# Mutating a minibinder against the phosphatase PhoE

The site on the broad specificity phosphatase PhoE from Pseudonocardiaceae posed a problem of mixed chemistry. Its helices and loops presented tryptophan, leucine and proline side chains among charged and polar ones, so a binder had to cover nonpolar surface without leaving buried polar groups unpaired. A script mutated a 66-residue minibinder, making each mutant from the baseline, the best design up to that point. All structures and binding effects were model predictions, and experiments might show something different.

Target sequence: MRLHLLAHAATTASRHARFPADEPLDDGGRRAASALAGVLAPPELLWCGPTRRCRETAELALPGRPVDGDAPAEPDPGAWVGRAPDDLAVEDPATLQAWLTDPDAAPPRGESLGALLGRVGAWMDALPRTDRAVVLAVVDPPVVRAAVAHALGAGPPGAWRVDVAPLSRCVLTGGDGRWNLRLG

Starting binder sequence: MDYEERVEELIKDLDEEHREKGRQMLDRWDSMMSEYFDPDNDPESMNTFLDFIENWAEEVLEEEKQ

Folding the sequences together gives this model.
């Protein structure tokens, strides 16, 4: 199997960085996603994450193509939804420090990186080994990071070192709990 | 500004275990920033992070003296 993880297109940037709400694509992001129409090889299966930005990316890049299933969601930000890290550094520095260093720390009522890695890894390992199957999953960047870290056995610190640009494509080959990262 | 160089300067007097933790905090902060924000944009956010890690490094050094 070839699992293509497509990061969503660019969104409207916040003047003050905030933990995600459900932001739409910006105009540049819509143009860039639309430019993939007719260029992407049709996948055998199309999966999509639940965010507006993922859904808009999939529709623009593969217009009229029905989504066949759900891709993993980004981590739940919990009480940090809409909060700026700058404000959290002042209001609750100890919780932010724990979150920055401990993969099992989570935003209050949110999801840790360790939990994200676990559920993305389980999702990947449930995928069958199949010949010639091309799966495209449109996802949020933390899911791409978690998938790469899982495939490489790199753990949480490895996930923090994977940079994901808008509309980047990560290709993982394998299935049945054995994955390779394909570059190039 | 090269934030990696600034962080290395702030953590240089820590033992290796804590220097590695400092680098992980930068990696995690960068990961969050690249996901949600324009990576070229907000020097105020990175200044907040640098203040945050400086305070952390000072606390570690104070604990080592005790």
């Amino acid at each position: 199997m070839r699992l293509h993880l497509l990061a969503h297109a660019a969104t409207t940037a916040s003047r003050h960085a905030r933990f995600p709400a459900d932001e739409p694509l910006d105009d540049g992001g819509r143009r860039a996603a639309s430019a993939l129409a007719g260029v992407l090889a049709p996948p055998e299966l199309l999966w999509c994450g639940p965010t507006r930005r993922c859904r808009e990316t999939a529709e623009l890049a593969l217009p009229g193509r029905p989504v066949d299933g759900d891709a993993p969601a980004e981590p739940d930000p919990g009480a940090w939804v809409g909060r700026a890290p700058d404000d959290l550094a002042v209001e609750d520095p100890a919780t932010l420090q724990a979150w920055l260093t401990d993969p099992d720390a989570a935003p209050p009522r949110g999801e840790s990186l360790g939990a994200l890695l676990g559920r993305v890894g389980a999702w990947m390992d449930a995928l069958p080994r199949t010949d010639r199957a091309v799966v495209l999953a449109v996802v949020d960047p933390p899911v791409v990071r978690a998938a790469v870290a899982h495939a490489l056995g790199a753990g949480p610190p490895g996930a923090w070192r994977v940079d994901v640009a808008p509309l980047s494509r990560c290709v993982l080959t394998g299935g049945d709990g054995r994955w390779n990262l394909r570059l190039g | 500004m090269d934030y990696e160089e600034r962080v290395e300067e702030l953590i240089k007097d820590l033992d290796e275990e804590h220097r590695e933790k400092g680098r992980q905090m930068l990696d995690r902060w960068d990961s969050m920033m690249s996901e949600y924000f324009d990576p070229d944009n907000d020097p105020e956010s990175m200044n907040t992070f640098l203040d945050f890690i400086e305070n952390w490094a000072e606390e570690v050094l104070e604990e080592e003296k005790q």

The starting binder met the target mainly through its second and third helices. From helix 2, Met25, Arg28, Trp29 and Met32 lay around target Trp99 and Leu100, while Ser31 and Glu35 engaged target Arg145. From helix 3, Phe52 rested on the target surface between Ala89 and Leu100.

Mutant 1. Met25→Tyr/Glu35→Ser/Tyr36→Phe/Asn41→Asp was predicted to bind far more weakly than the starting baseline. No reliable pose emerged, so only the old contacts could be examined. Binder Glu35 had formed a salt bridge with target Arg145, which a neutral serine could not reproduce, and tyrosine brought a bulky ring to where binder Met25 had met target Leu100 and Thr101. Either change could have contributed.

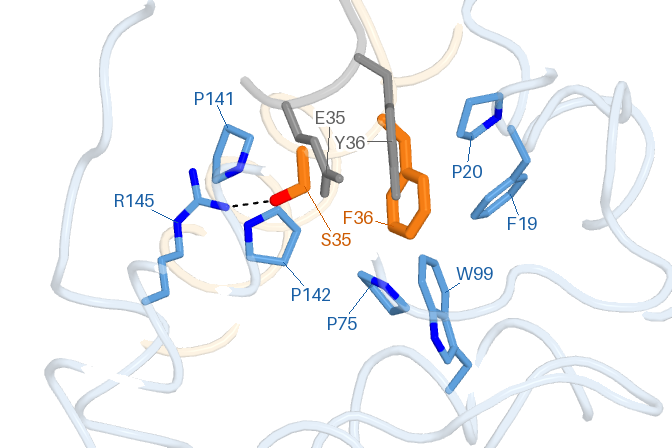
Binder Tyr36→Phe/Glu35→Ser near target Phe19, Pro20, Pro142 and Arg145, with old side chains in gray, new ones in orange and target residues in blue. The close-ups each come from a single predicted structure, whose polar contacts are dashed; the text counts only contacts that most of the models share.

Mutant 2. Arg28→Val/Asp42→Trp/Phe49→Ile/Phe52→Tyr scored below the baseline, and its placement on the target was uncertain. Binder Arg28 had stretched across target Trp99, Leu100 and Trp160, a reach that valine probably lacked. Tyrosine also added a hydroxyl to the largely nonpolar contact made by binder Phe52.

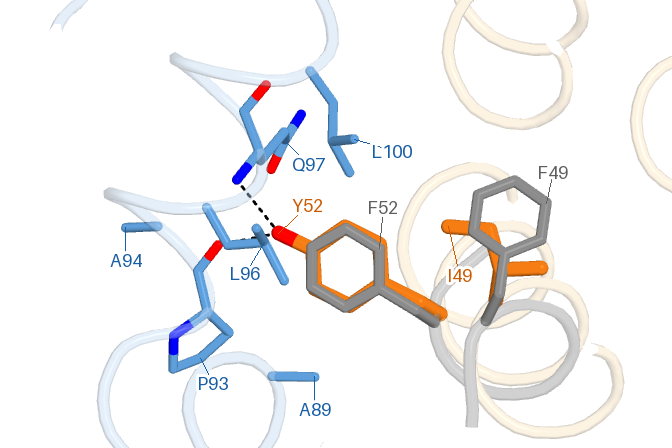
Binder Phe52→Tyr/Phe49→Ile beside target Ala89, Pro93, Leu96 and Leu100.

Mutant 3. Ser31→His/Phe52→Ser/Trp56→Ser came out far behind in the prediction, with no dependable pose. In binder helix 3, Phe52 had covered target Ala89, Pro93, Leu96, Gln97 and Leu100, and Trp56 had leaned on target Gln97. Small polar serines presumably left much of that surface bare, although histidine could also have disturbed the hydrogen bond from binder position 31 to target Arg145.

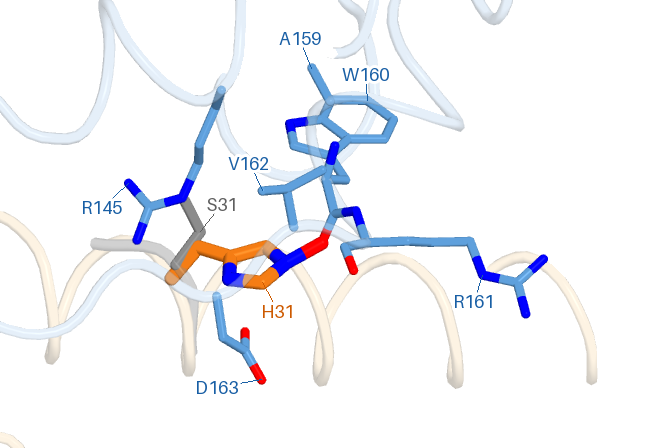
Binder Ser31→His near target Arg145, Trp160 and Arg161.

Mutant 4. With Arg28→Lys/Ser31→Asn/Asp42→Arg/Phe52→Asp, predicted affinity decreased sharply. The complex was too uncertain to show new contacts. Aspartate at binder position 52 was a plausible cause, since a carboxylate is costly to strip of water and target Leu96 and Leu100 offered it no partner.

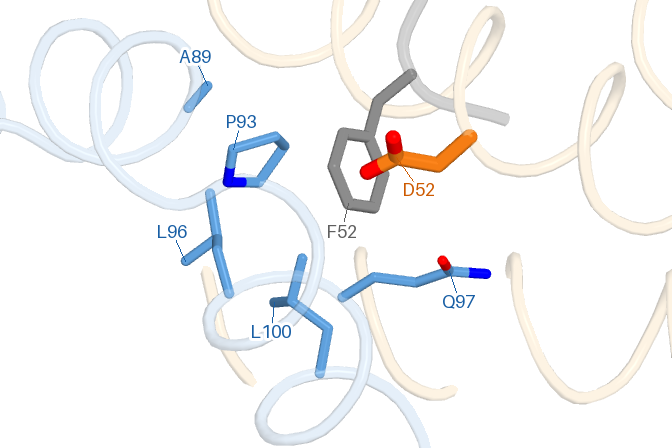
Binder Phe52→Asp with target Ala89, Pro93, Leu96, Gln97 and Leu100.

Mutant 5. Arg28→Ile/Met32→Tyr/Tyr36→Asp/Phe37→Gln was inferior by the score and gave no clear binding mode. The binder's flexible Met32 had fitted among target Phe19, Pro85 and Trp99, where a rigid ring may have sat poorly. The mutations at positions 36 and 37 also removed the aromatic rings that had covered target loop residues Ala17, Arg18 and Pro20.

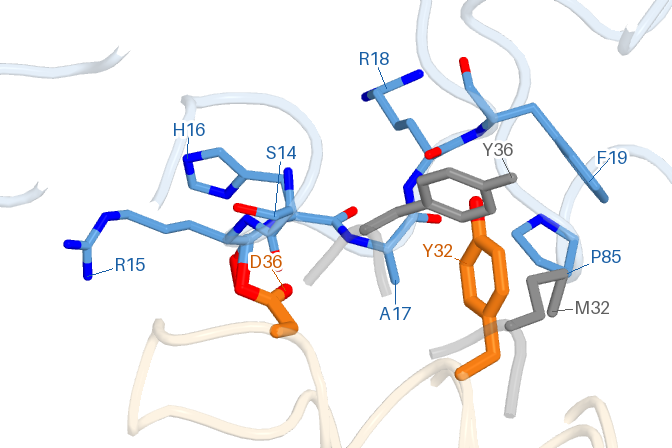
Binder Met32→Tyr/Tyr36→Asp beside target Ser14 through Phe19 and Pro85.

Mutant 6. Gln24→Thr scored about level with the baseline and was not kept. In binder helix 2, threonine touched target Trp160 as glutamine had, suggesting that a shorter polar side chain served equally well. A close approach between like charges, binder Asp42 and target Asp86, disappeared without evident benefit.

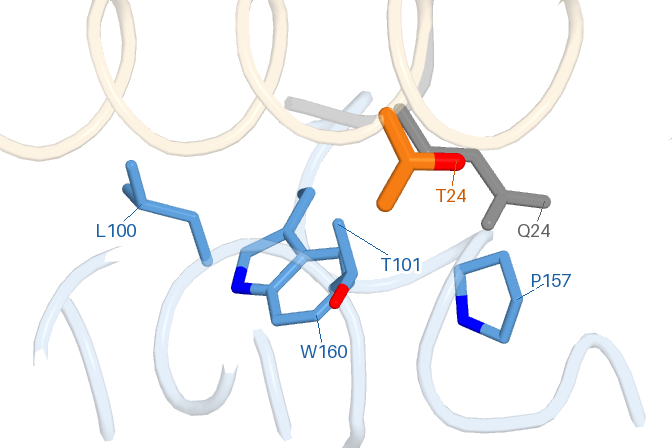
Binder Gln24→Thr near target Leu100, Thr101, Pro157 and Trp160.

Mutant 7. Gln24→Phe was predicted to bind more weakly. The ring kept the contact with target Trp160 and added target Thr101 and Pro157, while binder Asp42 again ceased to lie close to target Asp86. These contacts did not explain the decline, but they showed that touching more of the target was no guarantee of improvement.

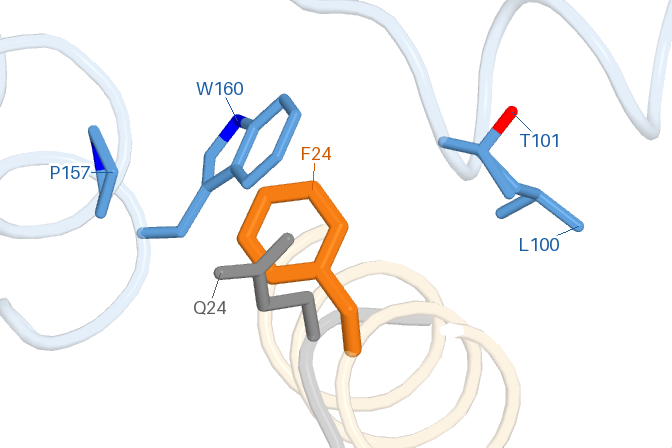
Binder Gln24→Phe near target Leu100, Thr101, Pro157 and Trp160.

Mutant 8. Asp30→Lys/Glu35→Asp/Phe37→Ala/Trp56→Phe came out ahead in the prediction and became the baseline. The binder's shorter Asp35 preserved the salt bridge to target Arg145 and lay against Pro141 instead of Pro142. In the binder loop, Ala37 retained only target Ala17 among phenylalanine's partners. Binder Phe56 still met target Gln97, and Lys30 made no lasting contact. Elsewhere, binder Lys21 reached target Thr101, binder Trp29 met target Asp86, and binder Ser31 hydrogen-bonded to the backbone of target Trp160. Smaller side chains may have let helix 2 settle better, though no mutation could be credited alone.

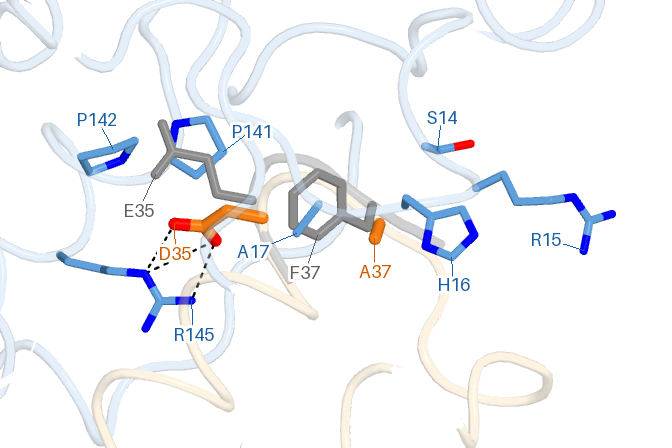
Binder Glu35→Asp/Phe37→Ala with target Ala17, Pro141, Pro142 and Arg145.

Mutant 9. Asp35→Met/Tyr36→Phe/Asp42→Ser/Ser45→Phe scored far below the new baseline. Binder Met35 exchanged the salt bridge for nonpolar contact with target Phe19, Pro20 and Pro142. Binder Phe45 lay on target Ala17 and Pro85, giving up serine's hydrogen bond to target Asp86, and binder Ser31 lost its bond to the target backbone. The added packing, and new hydrogen bonds from binder Ser34 and Thr48, apparently did not compensate.

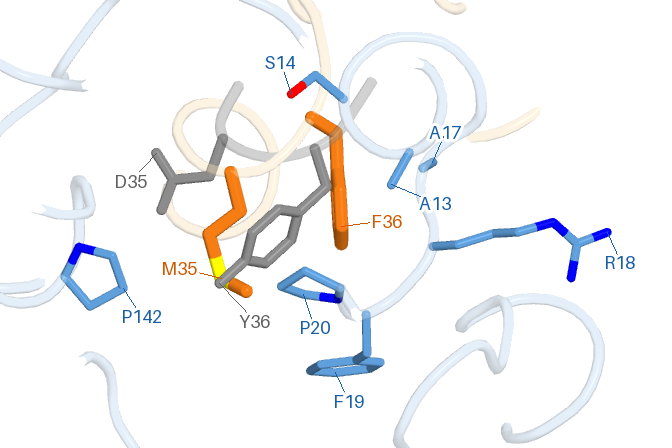
Binder Tyr36→Phe/Asp35→Met near target Ala17 through Pro20 and Pro142.

Mutant 10. Arg28→Phe/Asp38→Thr/Asp42→Arg/Thr48→Ser was far inferior by the score. The contacts offered little explanation, as binder Phe28 still met target Trp99, Leu100 and Trp160, and binder Ser48 still met target Asp86. One possibility was that reversing the charge at binder position 42 was unfavorable near target Arg15 and His16, which aspartate had grazed and arginine did not steadily reach.

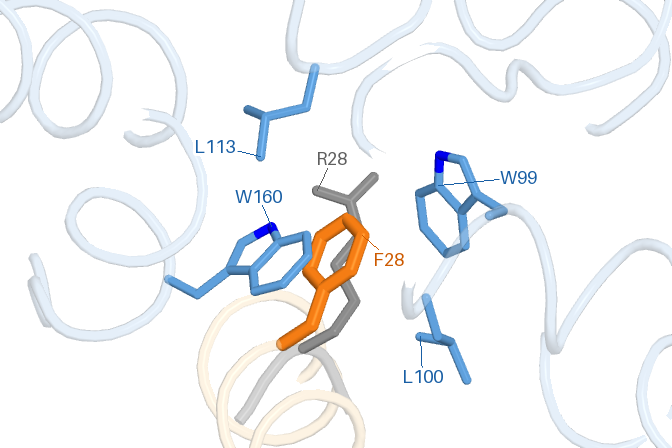
Binder Arg28→Phe among target Trp99, Leu100, Leu113 and Trp160.

Mutant 11. With Asp27→Phe/Ser31→Ala/Met33→Val, predicted affinity increased, and this mutant became the baseline. The mutated helix 2 residues did little directly: Phe27 only brushed target Trp160, Ala31 gave up the hydrogen bond to that residue's backbone, and Val33 stayed on target Ala17. Elsewhere, binder Trp29 traded target Asp86 for Leu96, and binder Asp42 gained contact with target His16 and a hydrogen bond to the backbone of target Ala17, while binder Ser45 lost its bond to target Asp86. The benefit may have come from this reseating, or from alanine's preference for helices.

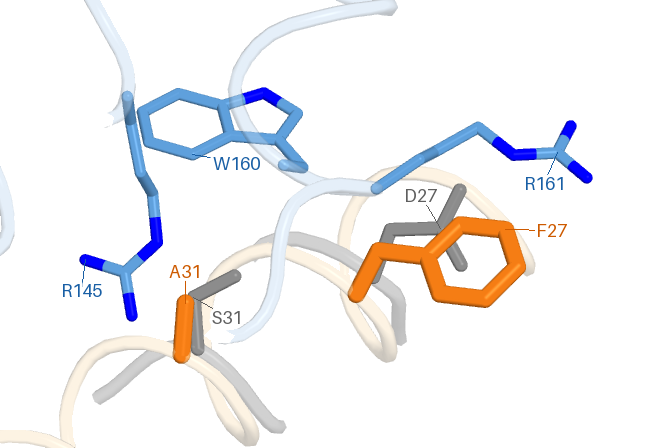
Binder Ser31→Ala/Asp27→Phe beside target Arg145, Trp160 and Arg161.

Mutant 12. Phe27→Asp/Val33→Met/Asp35→Glu/Ala37→Phe, all returns to starting residues, came out far behind in the prediction. Binder Glu35 made no persistent target contact, so the salt bridge was gone, and binder Met32 withdrew from target Ala17 and Arg18. Because glutamate had formed that bridge in the starting design, its usefulness seemed to depend on the surrounding residues.

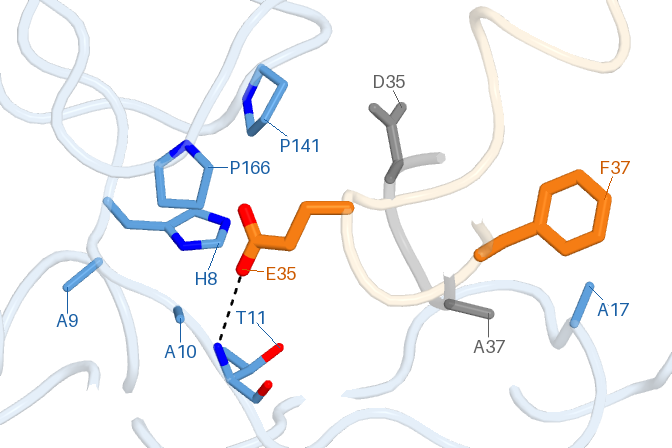
Binder Asp35→Glu/Ala37→Phe with target His8 through Thr11, Ala17 and Pro141.

Mutant 13. Met32→Pro/Ala37→Pro/Thr48→Val/Ile53→Leu left predicted affinity essentially unchanged, and the baseline stood. The binder shifted on the target, with Pro32 keeping methionine's partners except target Trp99. Binder Asp35 lost its salt bridge, and binder Tyr36 left target Pro20 and Glu74 and met Asp163. New contacts, including binder Val33 with target Arg18, may have offset these losses and proline's usual cost to a helix. The salt bridge thus appeared dispensable in this pose.

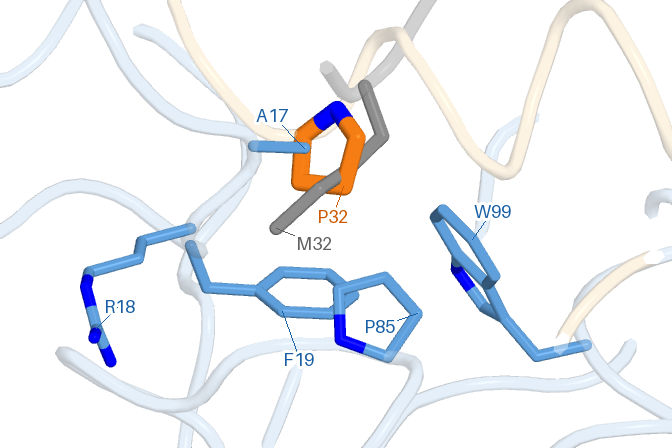
Binder Met32→Pro near target Ala17, Arg18, Phe19, Pro85 and Trp99.

Mutant 14. Met25→Gln/Val33→Ala/Phe52→Val was predicted to bind much more weakly. Binder Gln25 stayed on target Leu100 and Thr101, but binder Val52 only skimmed target Ala89 and Leu100, and binder Ala33 scarcely reached target Ala17. Binder Tyr36 also lost its hydrogen bond to target Glu74. Valine seemed too small for the patch that phenylalanine had covered, suggesting that size mattered there along with nonpolar character.

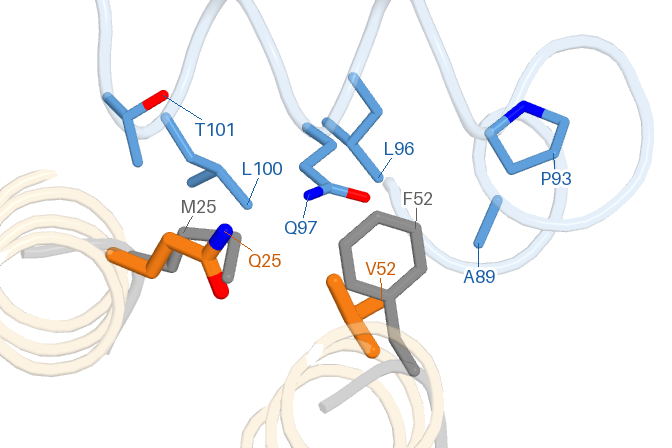
Binder Phe52→Val/Met25→Gln with target Ala89, Pro93, Leu96, Leu100 and Thr101.

Mutant 15. Gln24→Met/Arg28→Glu/Asp35→Thr/Tyr36→Ala scored far below the baseline. Binder Glu28 hydrogen-bonded to target Trp160 but lost arginine's packing and backbone hydrogen bond with target Trp99. Binder Thr35 could form no salt bridge, and binder Ala36 gave up tyrosine's contacts with target Pro20 and Glu74. These combined losses along helix 2 probably outweighed the new contact between binder Met24 and target Pro157.

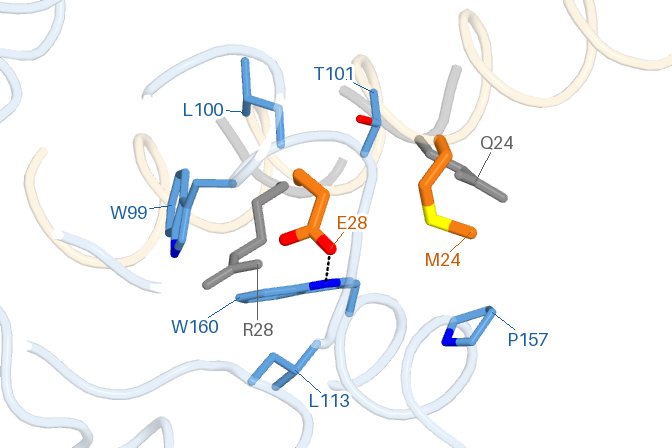
Binder Arg28→Glu/Gln24→Met near target Trp99, Leu100, Pro157 and Trp160.

Mutant 16. Arg28→Glu/Asp38→Asn/Ser45→Pro/Phe56→Leu brought a large decrease in predicted affinity, and the binder could not be placed reliably. A carboxylate could not replace binder Arg28 as a hydrogen-bond donor to the backbone of target Trp99. The proline and the loss of the ring against target Gln97 may also have unsettled binder helix 3.

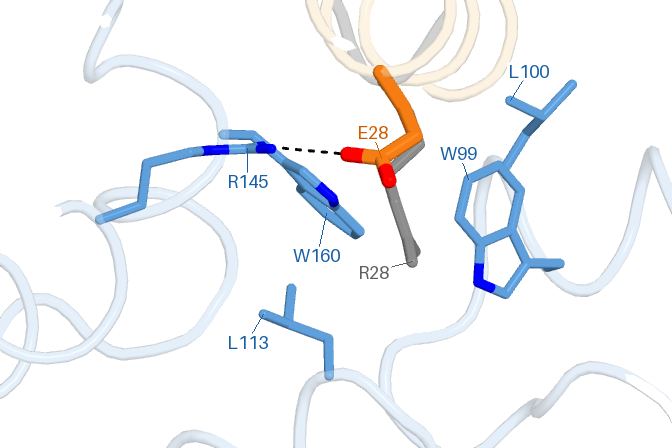
Binder Arg28→Glu with target Trp99, Leu100, Arg145 and Trp160.

Mutant 17. Thr48→Ala was superior by the score and was kept. In binder helix 3, alanine rested against target Asp86 as threonine had. Binder Trp29 regained target Asp86, binder Asp35 met target Pro142, and binder Tyr36 met target Phe19, although binder Asp42 lost a hydrogen bond to target His16. The gain belonged to this single mutation, perhaps because a smaller, helix-favoring residue allowed a closer fit.

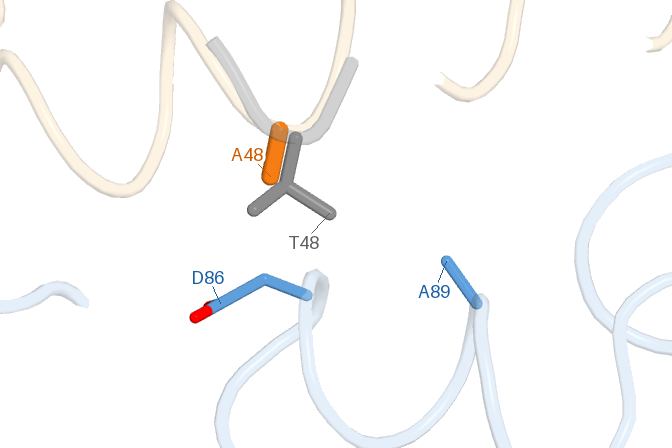
Binder Thr48→Ala beside target Asp86 and Ala89.

Mutant 17 was the best design overall, with a confidently modelled interface, and it was predicted to bind far more tightly than the start. It carried Asp27→Phe/Asp30→Lys/Ser31→Ala/Met33→Val/Glu35→Asp/Phe37→Ala/Thr48→Ala/Trp56→Phe.

Final binder sequence: MDYEERVEELIKDLDEEHREKGRQMLFRWKAMVSDYADPDNDPESMNAFLDFIENFAEEVLEEEKQ

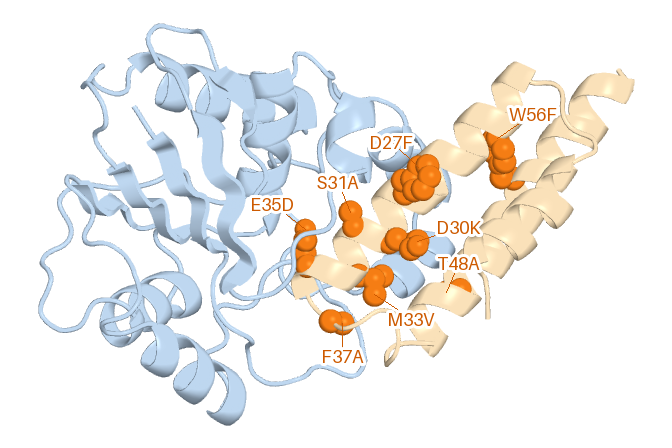
The whole final complex, with the target in pale blue, the binder in pale orange and side chains that differ from the start as orange spheres.

The predictions favored a binder that covered the target's nonpolar surface with long or aromatic side chains. Binder Phe52 spanned the patch around target Pro93 and Leu96, binder Met25 and Trp29 shared target Leu100, binder Arg28 lay across target Trp99 and Trp160, and binder Met32 fitted against target Phe19 and Pro85. Phenylalanines at binder positions 27 and 56 extended this cover to target Trp160 and Gln97, respectively. The favored polar groups had specific partners: binder Asp35 paired with target Arg145, binder Tyr36 with target Glu74, binder Asp42 with the backbone of target Ala17, and binder Glu44 with target His16.

Around these contacts the predictions favored small residues, namely alanine at binder positions 31, 37 and 48 and valine at 33, although only Ala48 was tested alone. They disfavored phenylalanine at binder position 24 and every mutant that replaced binder Met25, Arg28, Tyr36, Asp42 or Phe52. Those replacements always came with other mutations, so their individual costs remained uncertain. The pattern nevertheless argued against a small or polar residue at 52, against giving up the arginine at 28, and against trading paired polar groups for extra nonpolar bulk.